Q: The target is Enterocin A Immunity from Streptococcus suis: MKKANRKEFYSHLSALYQLSPEVISPVLREKLVEFAQKLDHSDNLYMLASQLSVYVNRELLEQAGKAPKELLDLASYIQELQVSHSRYMARLDNL

The starting binder is an antibody Fv: VH: QVQLQESGPGLVKPSETLSLTCTVSGFSIDDSFLHWVRQAPGKGLEWLGVIFHEGITYYNTPFTSRLTISVDTSKNQFSLKLSSVTAADTAVYYCARQRRGALAHWGQGTLVTVSS VL: EIVLTQSPDFQSVTPKEKVTITCRASQSVSSYLHWYQQKPDQSPKLLIKHASTLASGIPSRFSGSGSGTDFTLTINSLEAEDAATYYCQQSNRALQTFGQGTKLEIK

The two are predicted to dock like this:
Amino acid sequence: MKKANRKEFYSHLSALYQLSPEVISPVLREKLVEFAQKLDHSDNLYMLASQLSVYVNRELLEQAGKAPKELLDLASYIQELQVSHSRYMARLDNL
Amino acid sequence: QVQLQESGPGLVKPSETLSLTCTVSGFSIDDSFLHWVRQAPGKGLEWLGVIFHEGITYYNTPFTSRLTISVDTSKNQFSLKLSSVTAADTAVYYCARQRRGALAHWGQGTLVTVSS
Amino acid sequence: EIVLTQSPDFQSVTPKEKVTITCRASQSVSSYLHWYQQKPDQSPKLLIKHASTLASGIPSRFSGSGSGTDFTLTINSLEAEDAATYYCQQSNRALQTFGQGTKLEIK
């Protein structure tokens, strides 16, 4: 099960943010900062990943297959967290 | 013990650049979100911007063209530069460290007067 | 930009009384709202984080409540040293904002 890790989450946000400003939309750039700050005080990183996924998926659609590696890496990381969280919750329901 | 201390000139001429440094101790400058906040005499608090090491910065909208926040990790310092100042930029300037999402540690503040 | 409006702007209060200060956000900030106390010629001091969590070293007479757009700071038994200006601050968005402040004076 993929365990949420603050340091790893931050590293994905930072890597994408540090690309040239024109590489991703202004909306996603603002959200990267917003979520990096929320990561500092949130106890539920899976909730943050789920909320951020809306903006990441929108950006992927807008990039039309030309997404930078750092965006694909963040999307993959978020998906891993969401899958791991869903499997954990399903196990609790079967108890 | 966590400490932050602002330093820089107390008097700046109009149209010049205001430059302040915050020296920190008791924590690694790279592991915290660091903020600048100012307060004009007799007025409320105004958020200026934030930095997280060298990679993430965000500035309050009126300042996006004039404000630069930067970090010097070797000196355990972060800095504020505000260009083209006017009398409206006269204020006490605070640096602050974010913990658990809130501004938990503050410097003592330094008054900067812009005198025409 | 999220505007935070505090009420009242000023209040003169008697020691040992209960005081409430409100902060209203122009749009939801969830629970990402914090309270600060600032005494004359001093730096702001964190009182409450995340709407209701007491900061380290803060007396239990201080408490906070609310979520979304309506938040309250309460001082249950006012002491003389509580005379100060109080600010709310939101961190729900990247662009952070403070309320205009509420000044408390002791009768």

How does it sit on the target?

A: Structures and binding effects here are model predictions, so experiments might show something different. Numbering is sequential along each chain, and binder residues are always marked heavy or light.

The Fv covers a helical face. Heavy Phe33, Ile56 and Tyr58 rest on a patch including target Tyr10, Tyr17 and Val33, while heavy CDR3 hydrogen-bonds to target Asp40. Light Tyr32 lies against target Lys38 and His41.

Q: What happens with heavy His35Asp and light Asn92Gly?

A: Heavy His35 grazes target Gln37, and light Asn92 brushes target Glu34 and Lys38. The pair is computed to be unfavorable. No reliable pose emerges, and neither swap can be singled out.

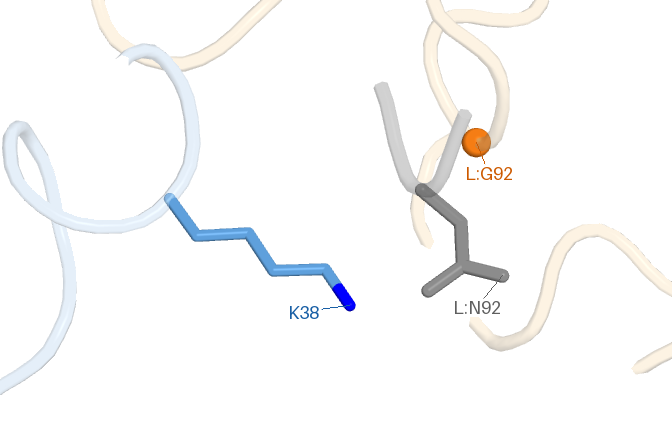
Light Asn92Gly is shown near target Lys38, with the old side chain gray, the new one orange and target residues blue. In every panel, a dashed line is a polar contact in that particular model; a bond that most other predictions lack is treated as absent in the text.

Q: And heavy Gln98Asn alone?

A: Heavy Gln98, in CDR3, rests against target Asp40 and hydrogen-bonds to it. Shortening it is computed to be unfavorable. The pose is uncertain, but the amide may no longer reach its partner.

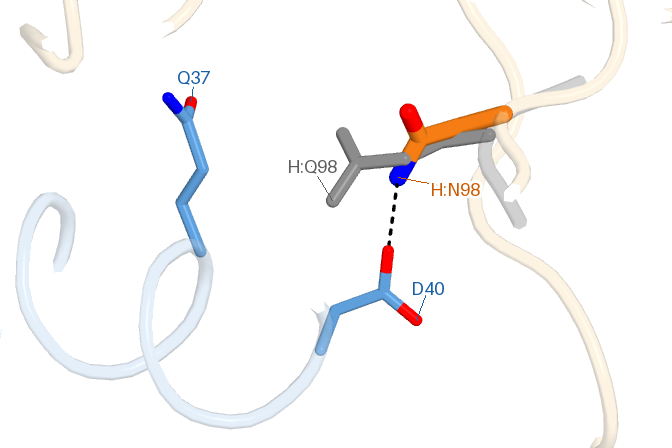
Heavy Gln98Asn is shown with target Gln37 and Asp40.

Q: What about heavy Phe33Leu, Ile56Leu and Gln98Phe?

A: Heavy Phe33 contacts target Tyr10, Ala36 and Gln37; heavy Ile56 covers target Ser14, Tyr17 and Val33; heavy Gln98 bonds to target Asp40. This variant is computed to be unfavorable. It has no dependable pose, though losing both a broad ring and a hydrogen-bonding amide could matter.

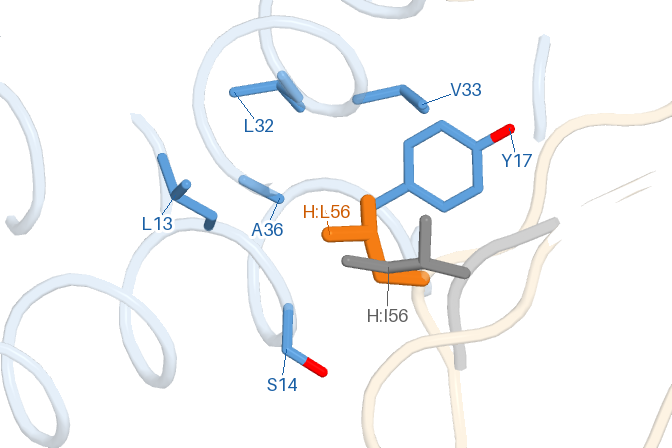
Heavy Ile56Leu appears beside target Ser14, Tyr17 and Val33.

Q: How do heavy Arg100His and Gly101Tyr fare?

A: Both original residues make backbone hydrogen bonds to target Asp40, and the arginine forms a salt bridge with target Asp43. Replacing them is computed to be unfavorable. Placement is unresolved; tyrosine might disturb a turn that suits glycine.

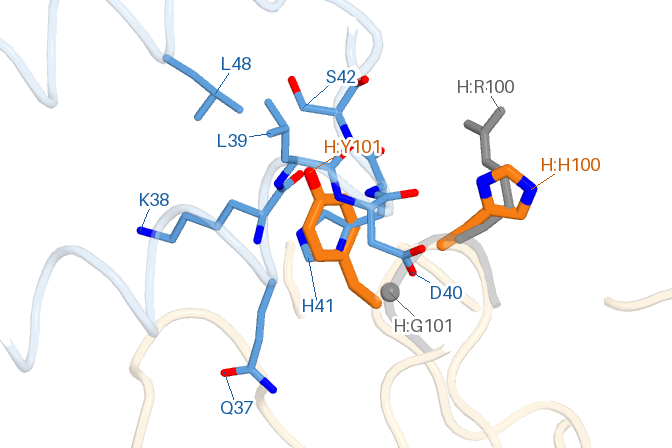
Heavy Arg100His and Gly101Tyr are overlaid on the earlier pose near target Asp40 and His41.

Q: What does heavy His35Tyr do?

A: This CDR1 histidine only skims target Gln37. The swap is computed to be favorable and enters the baseline. Tyrosine also just skims that residue, so the contacts do not explain the gain.

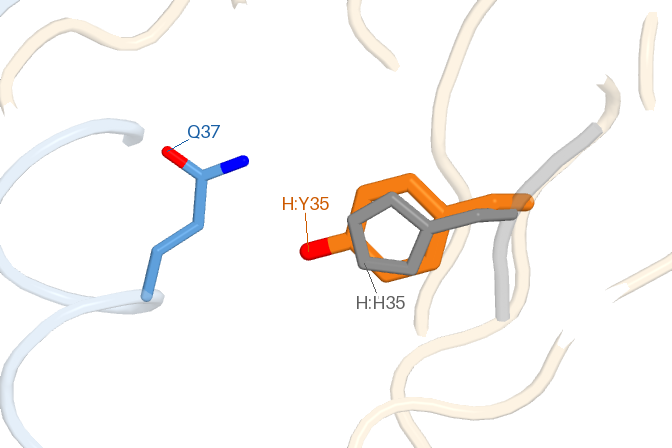
Heavy His35Tyr is shown beside target Gln37.

Q: And heavy Val50Ile, Tyr58Trp and Arg100Ser?

A: Heavy Val50 grazes target Gln37, heavy Tyr58 lies on target Glu30 and Val33, and heavy Arg100 makes a backbone hydrogen bond to target Asp40. The combination is computed to be unfavorable. Without a trustworthy pose, crowding by the larger CDR2 side chains is only a guess.

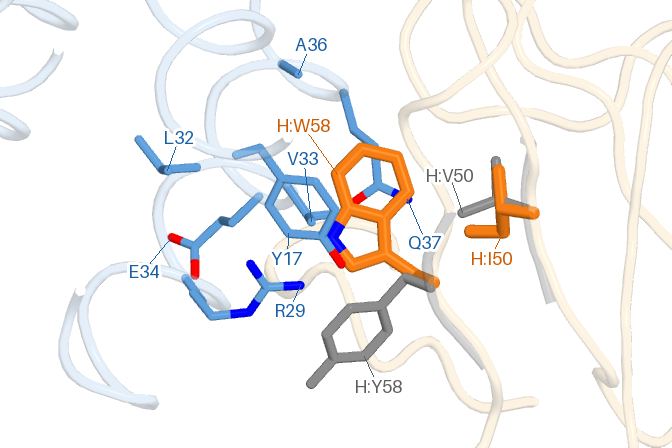
Heavy Tyr58Trp and Val50Ile are overlaid on the earlier pose near target Val33 and Gln37.

Q: What about heavy Gln98Arg with Ala104Asp?

A: Heavy Gln98 hydrogen-bonds to target Asp40 and the backbone of target Gln37, while heavy Ala104 has no stable target contact. Together the swaps are computed to be strongly unfavorable. The pose is unsettled, and either new charge might disrupt the loop.

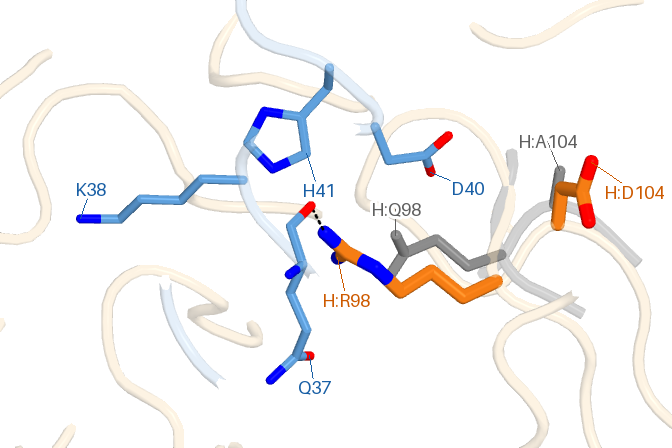
Heavy Gln98Arg and Ala104Asp appear with target Gln37 and Asp40.

Q: How about heavy Tyr35Lys, Tyr58Ala and Arg99His?

A: Heavy Tyr35 and Arg99 brush target Gln37 and Asp40 respectively, and heavy Tyr58 covers target Glu30 and Val33. The set is computed to be unfavorable. The lysine finds no steady partner, the alanine scarcely reaches target Val33, and the histidine stays marginal. Contacts shift elsewhere, with heavy Thr57 losing its backbone bond to target Tyr17. Lost aromatic surface is a plausible cause.

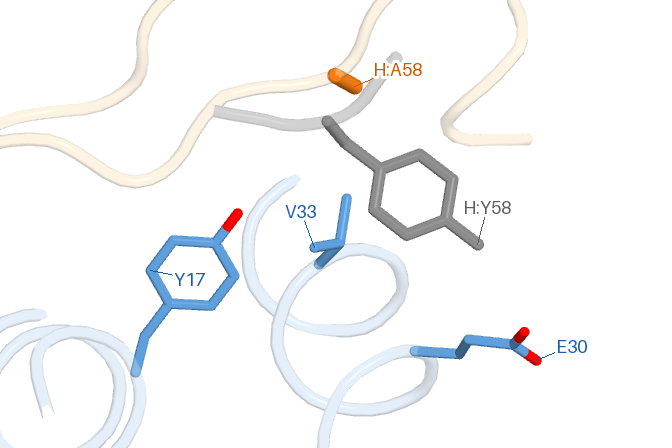
Heavy Tyr58Ala is shown with target Tyr17, Glu30 and Val33.

Q: And heavy Glu54Asp, Gln98Arg and Arg99Gly?

A: Heavy Glu54, in CDR2, touches target Ser14 and makes a backbone hydrogen bond to target Gln18. Heavy Gln98 bonds to target Gln37 and Asp40, and heavy Arg99 grazes the latter. This variant is computed to be strongly favorable and becomes the baseline.

Heavy Asp54 hydrogen-bonds to target Tyr10 and Ser14, suggesting that the shorter acid fits their hydroxyls better. Heavy Arg98 lies along target Gln37 and bonds to its backbone, while heavy Gly99 stays peripheral. Heavy Tyr58 also gains a hydrogen bond to target Glu30. No swap is isolated, but the earlier result with heavy Arg98 apparently depends on its companions.

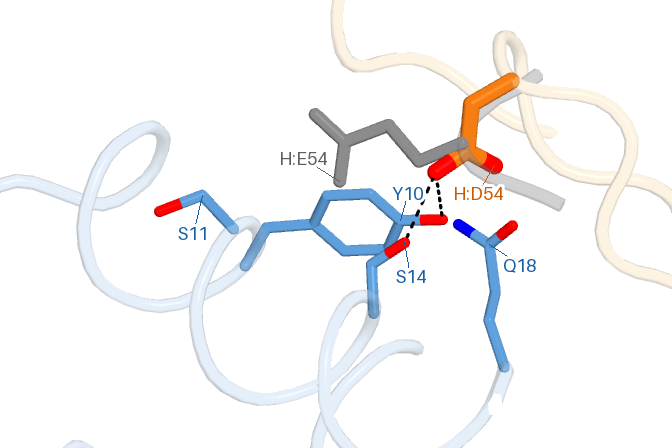
Heavy Glu54Asp appears with target Tyr10, Ser14 and Gln18.

Q: What comes of heavy Tyr35His with Asp54Ser?

A: Heavy Tyr35 now hydrogen-bonds to target Gln37, and heavy Asp54 to target Tyr10 and Ser14. Changing both is computed to be strongly unfavorable. No clear pose results, but two polar anchors may be weakened at once.

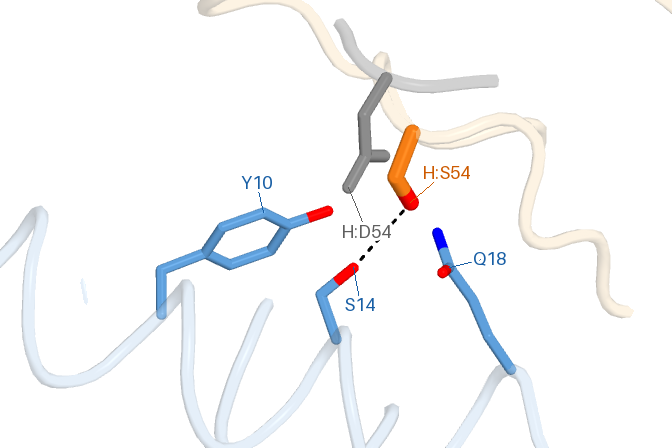
Heavy Asp54Ser is shown near target Tyr10, Ser14 and Gln18.

Q: And heavy Asp30Lys with Asp54Glu?

A: Heavy Asp30 has no lasting target contact, whereas heavy Asp54 holds those two hydroxyls. The pair is computed to be strongly unfavorable. Neither new residue engages the target steadily. Glutamate keeps the charge, so length probably matters, although the lysine could contribute.

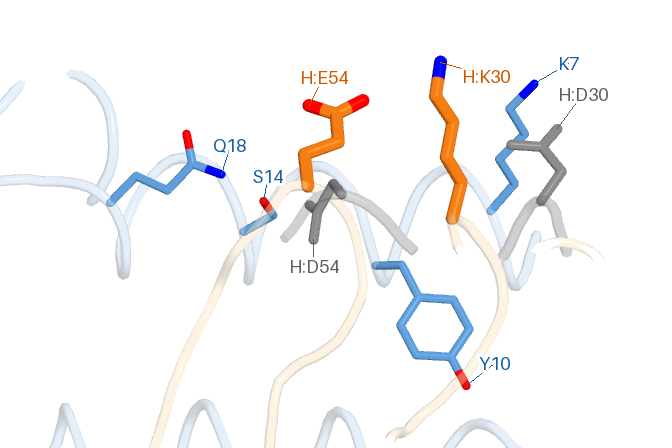
Heavy Asp54Glu and Asp30Lys appear with target Lys7, Tyr10 and Ser14.

Q: What about heavy Tyr35His by itself?

A: The tyrosine leans on target Gln37 and hydrogen-bonds to it. Reverting is computed to be unfavorable. Histidine makes only glancing contact, probably for lack of reach. The larger penalty when heavy Asp54Ser accompanies it suggests that the aspartate matters too.

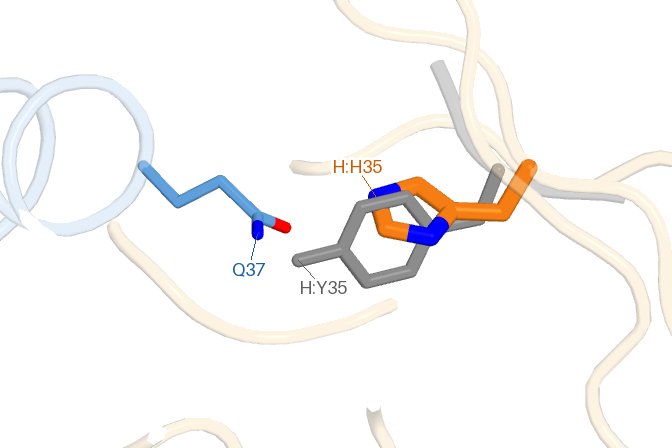
Heavy Tyr35His is shown beside target Gln37.

Q: How does heavy Asp54Glu fare with light Tyr32Trp and Arg93Lys?

A: Heavy Asp54 bonds to target Tyr10 and Ser14, light Tyr32 rests on target Lys38, and light Arg93 sits near the like-charged target Lys31. The result is computed to be strongly unfavorable. There is no reliable pose, though the outcome again fits a preference for the shorter acid.

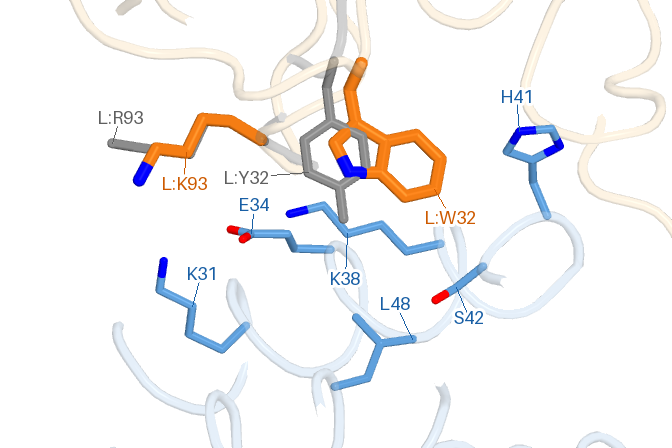
Light Arg93Lys and Tyr32Trp appear with target Lys31, Glu34 and Lys38.

Q: And light Asn92Asp with Gln96Asn?

A: In CDR3, light Asn92 makes backbone and side-chain hydrogen bonds to target Lys38, and light Gln96 bonds to target Gln37. The pair is computed to be favorable, and both join the baseline. Light Asp92 keeps the backbone bond and forms a salt bridge with target Lys38, while light Asn96 still reaches target Gln37. The bridge may outweigh repulsion from nearby target Glu34, but neither swap is tested alone.

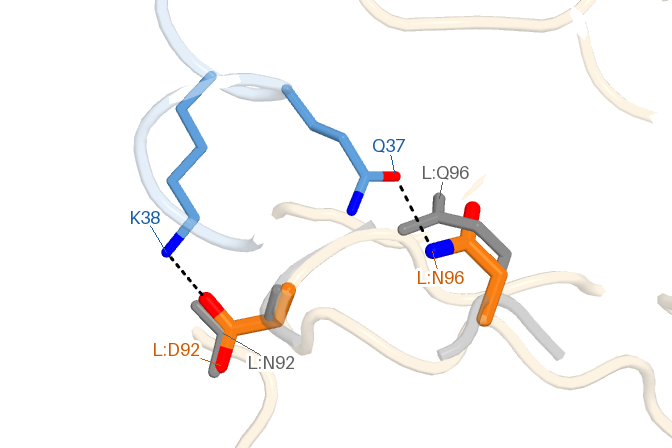
Light Asn92Asp and Gln96Asn are shown with target Gln37 and Lys38.

Q: What about heavy Arg98Met with light Asp92Asn?

A: Heavy Arg98 now forms a salt bridge with target Asp40 besides holding target Gln37, and light Asp92 pairs with target Lys38. Neutralizing both is computed to be unfavorable. Methionine merely rests on target Asp40, and asparagine hydrogen-bonds to target Lys38. The missing charge pairs are a likely cause.

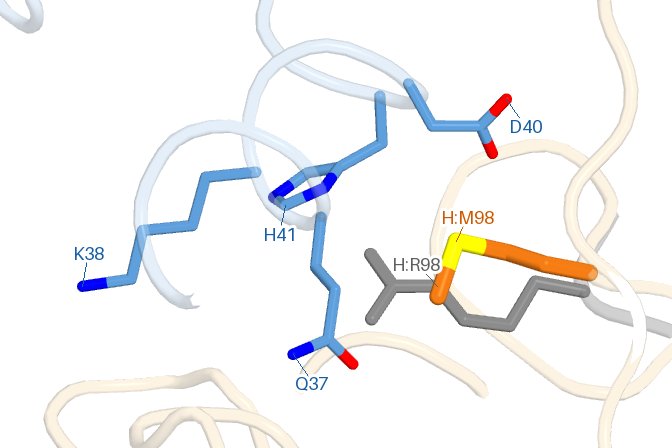
Heavy Arg98Met appears near target Gln37 and Asp40.

Q: What does heavy Phe52Arg do?

A: This CDR2 ring sits against target Tyr10, Ala36 and Gln37. The swap is computed to be strongly unfavorable. Of these, arginine retains only target Tyr10, and neighboring contacts rearrange. The patch seems to prefer a flat, nonpolar ring to a flexible, charged chain.

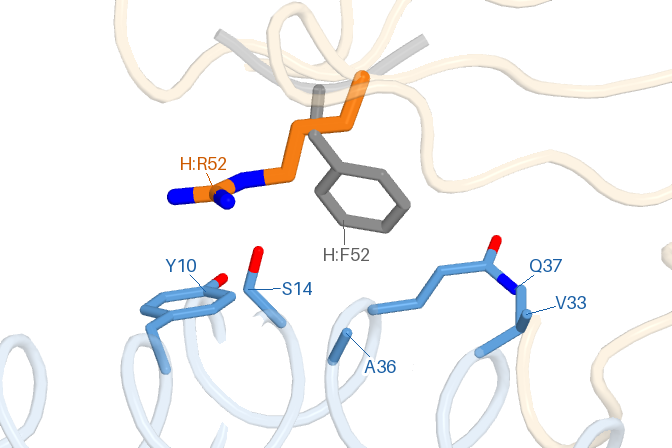
Heavy Phe52Arg is shown with target Tyr10, Ala36 and Gln37.

Q: And heavy Tyr35Met, Val50Leu and Arg98Ser?

A: Heavy Tyr35 bonds to target Gln37, heavy Val50 grazes target Val33, and heavy Arg98 holds target Gln37 and Asp40. The trio is computed to be strongly unfavorable. Leucine settles against target Val33 and Gln37, but methionine and serine make only faint contact. The added packing apparently cannot replace the lost polar bonds.

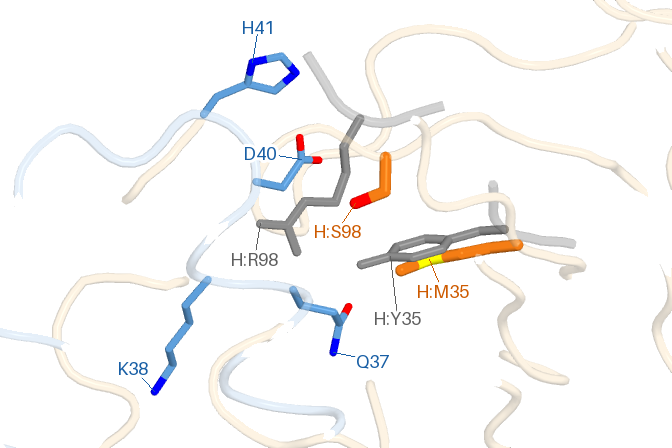
Heavy Arg98Ser and Tyr35Met appear with target Gln37 and Asp40.

Q: Which design comes out best overall?

A: It carries heavy His35Tyr, Glu54Asp, Gln98Arg and Arg99Gly, plus light Asn92Asp and Gln96Asn. Relative to the start it is computed to be strongly favorable, with a confidently predicted interface.

Its sequence is: VH: QVQLQESGPGLVKPSETLSLTCTVSGFSIDDSFLYWVRQAPGKGLEWLGVIFHDGITYYNTPFTSRLTISVDTSKNQFSLKLSSVTAADTAVYYCARRGRGALAHWGQGTLVTVSS VL: EIVLTQSPDFQSVTPKEKVTITCRASQSVSSYLHWYQQKPDQSPKLLIKHASTLASGIPSRFSGSGSGTDFTLTINSLEAEDAATYYCQQSDRALNTFGQGTKLEIK

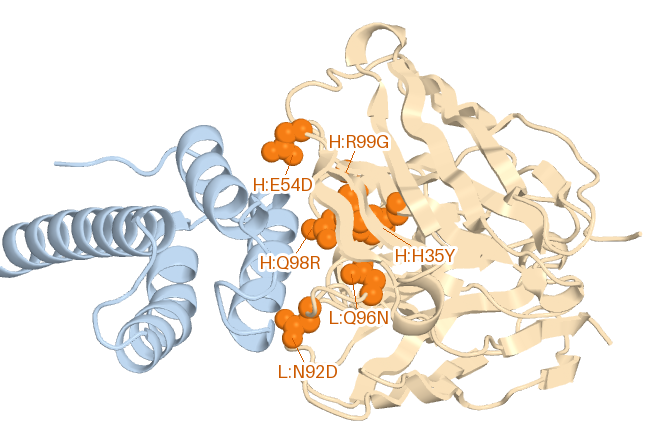
The whole complex shows the target in pale blue and the binder in pale orange, with changed side chains as orange spheres.

Q: What does this target want from a binder?

A: The predictions favor surrounding target Gln37 with hydrogen bonds from heavy Tyr35, heavy Arg98, light Asn96 and the backbone of light Ala94. They favor a short acid at heavy 54 for target Tyr10 and Ser14, and complementary charges: heavy Arg98 for target Asp40, and light Asp92 for target Lys38. Aromatic heavy Phe33, Phe52 and Tyr58 and light Tyr32 supply packing, along with heavy Ile56.

Single swaps support heavy Tyr35 and Phe52 most directly; the rest is inferred largely from combined swaps and contacts. The predictions argue against arginine at heavy 52, glutamate or serine at heavy 54, a short or nonpolar residue at heavy 98, and trading well-placed polar bonds for extra packing.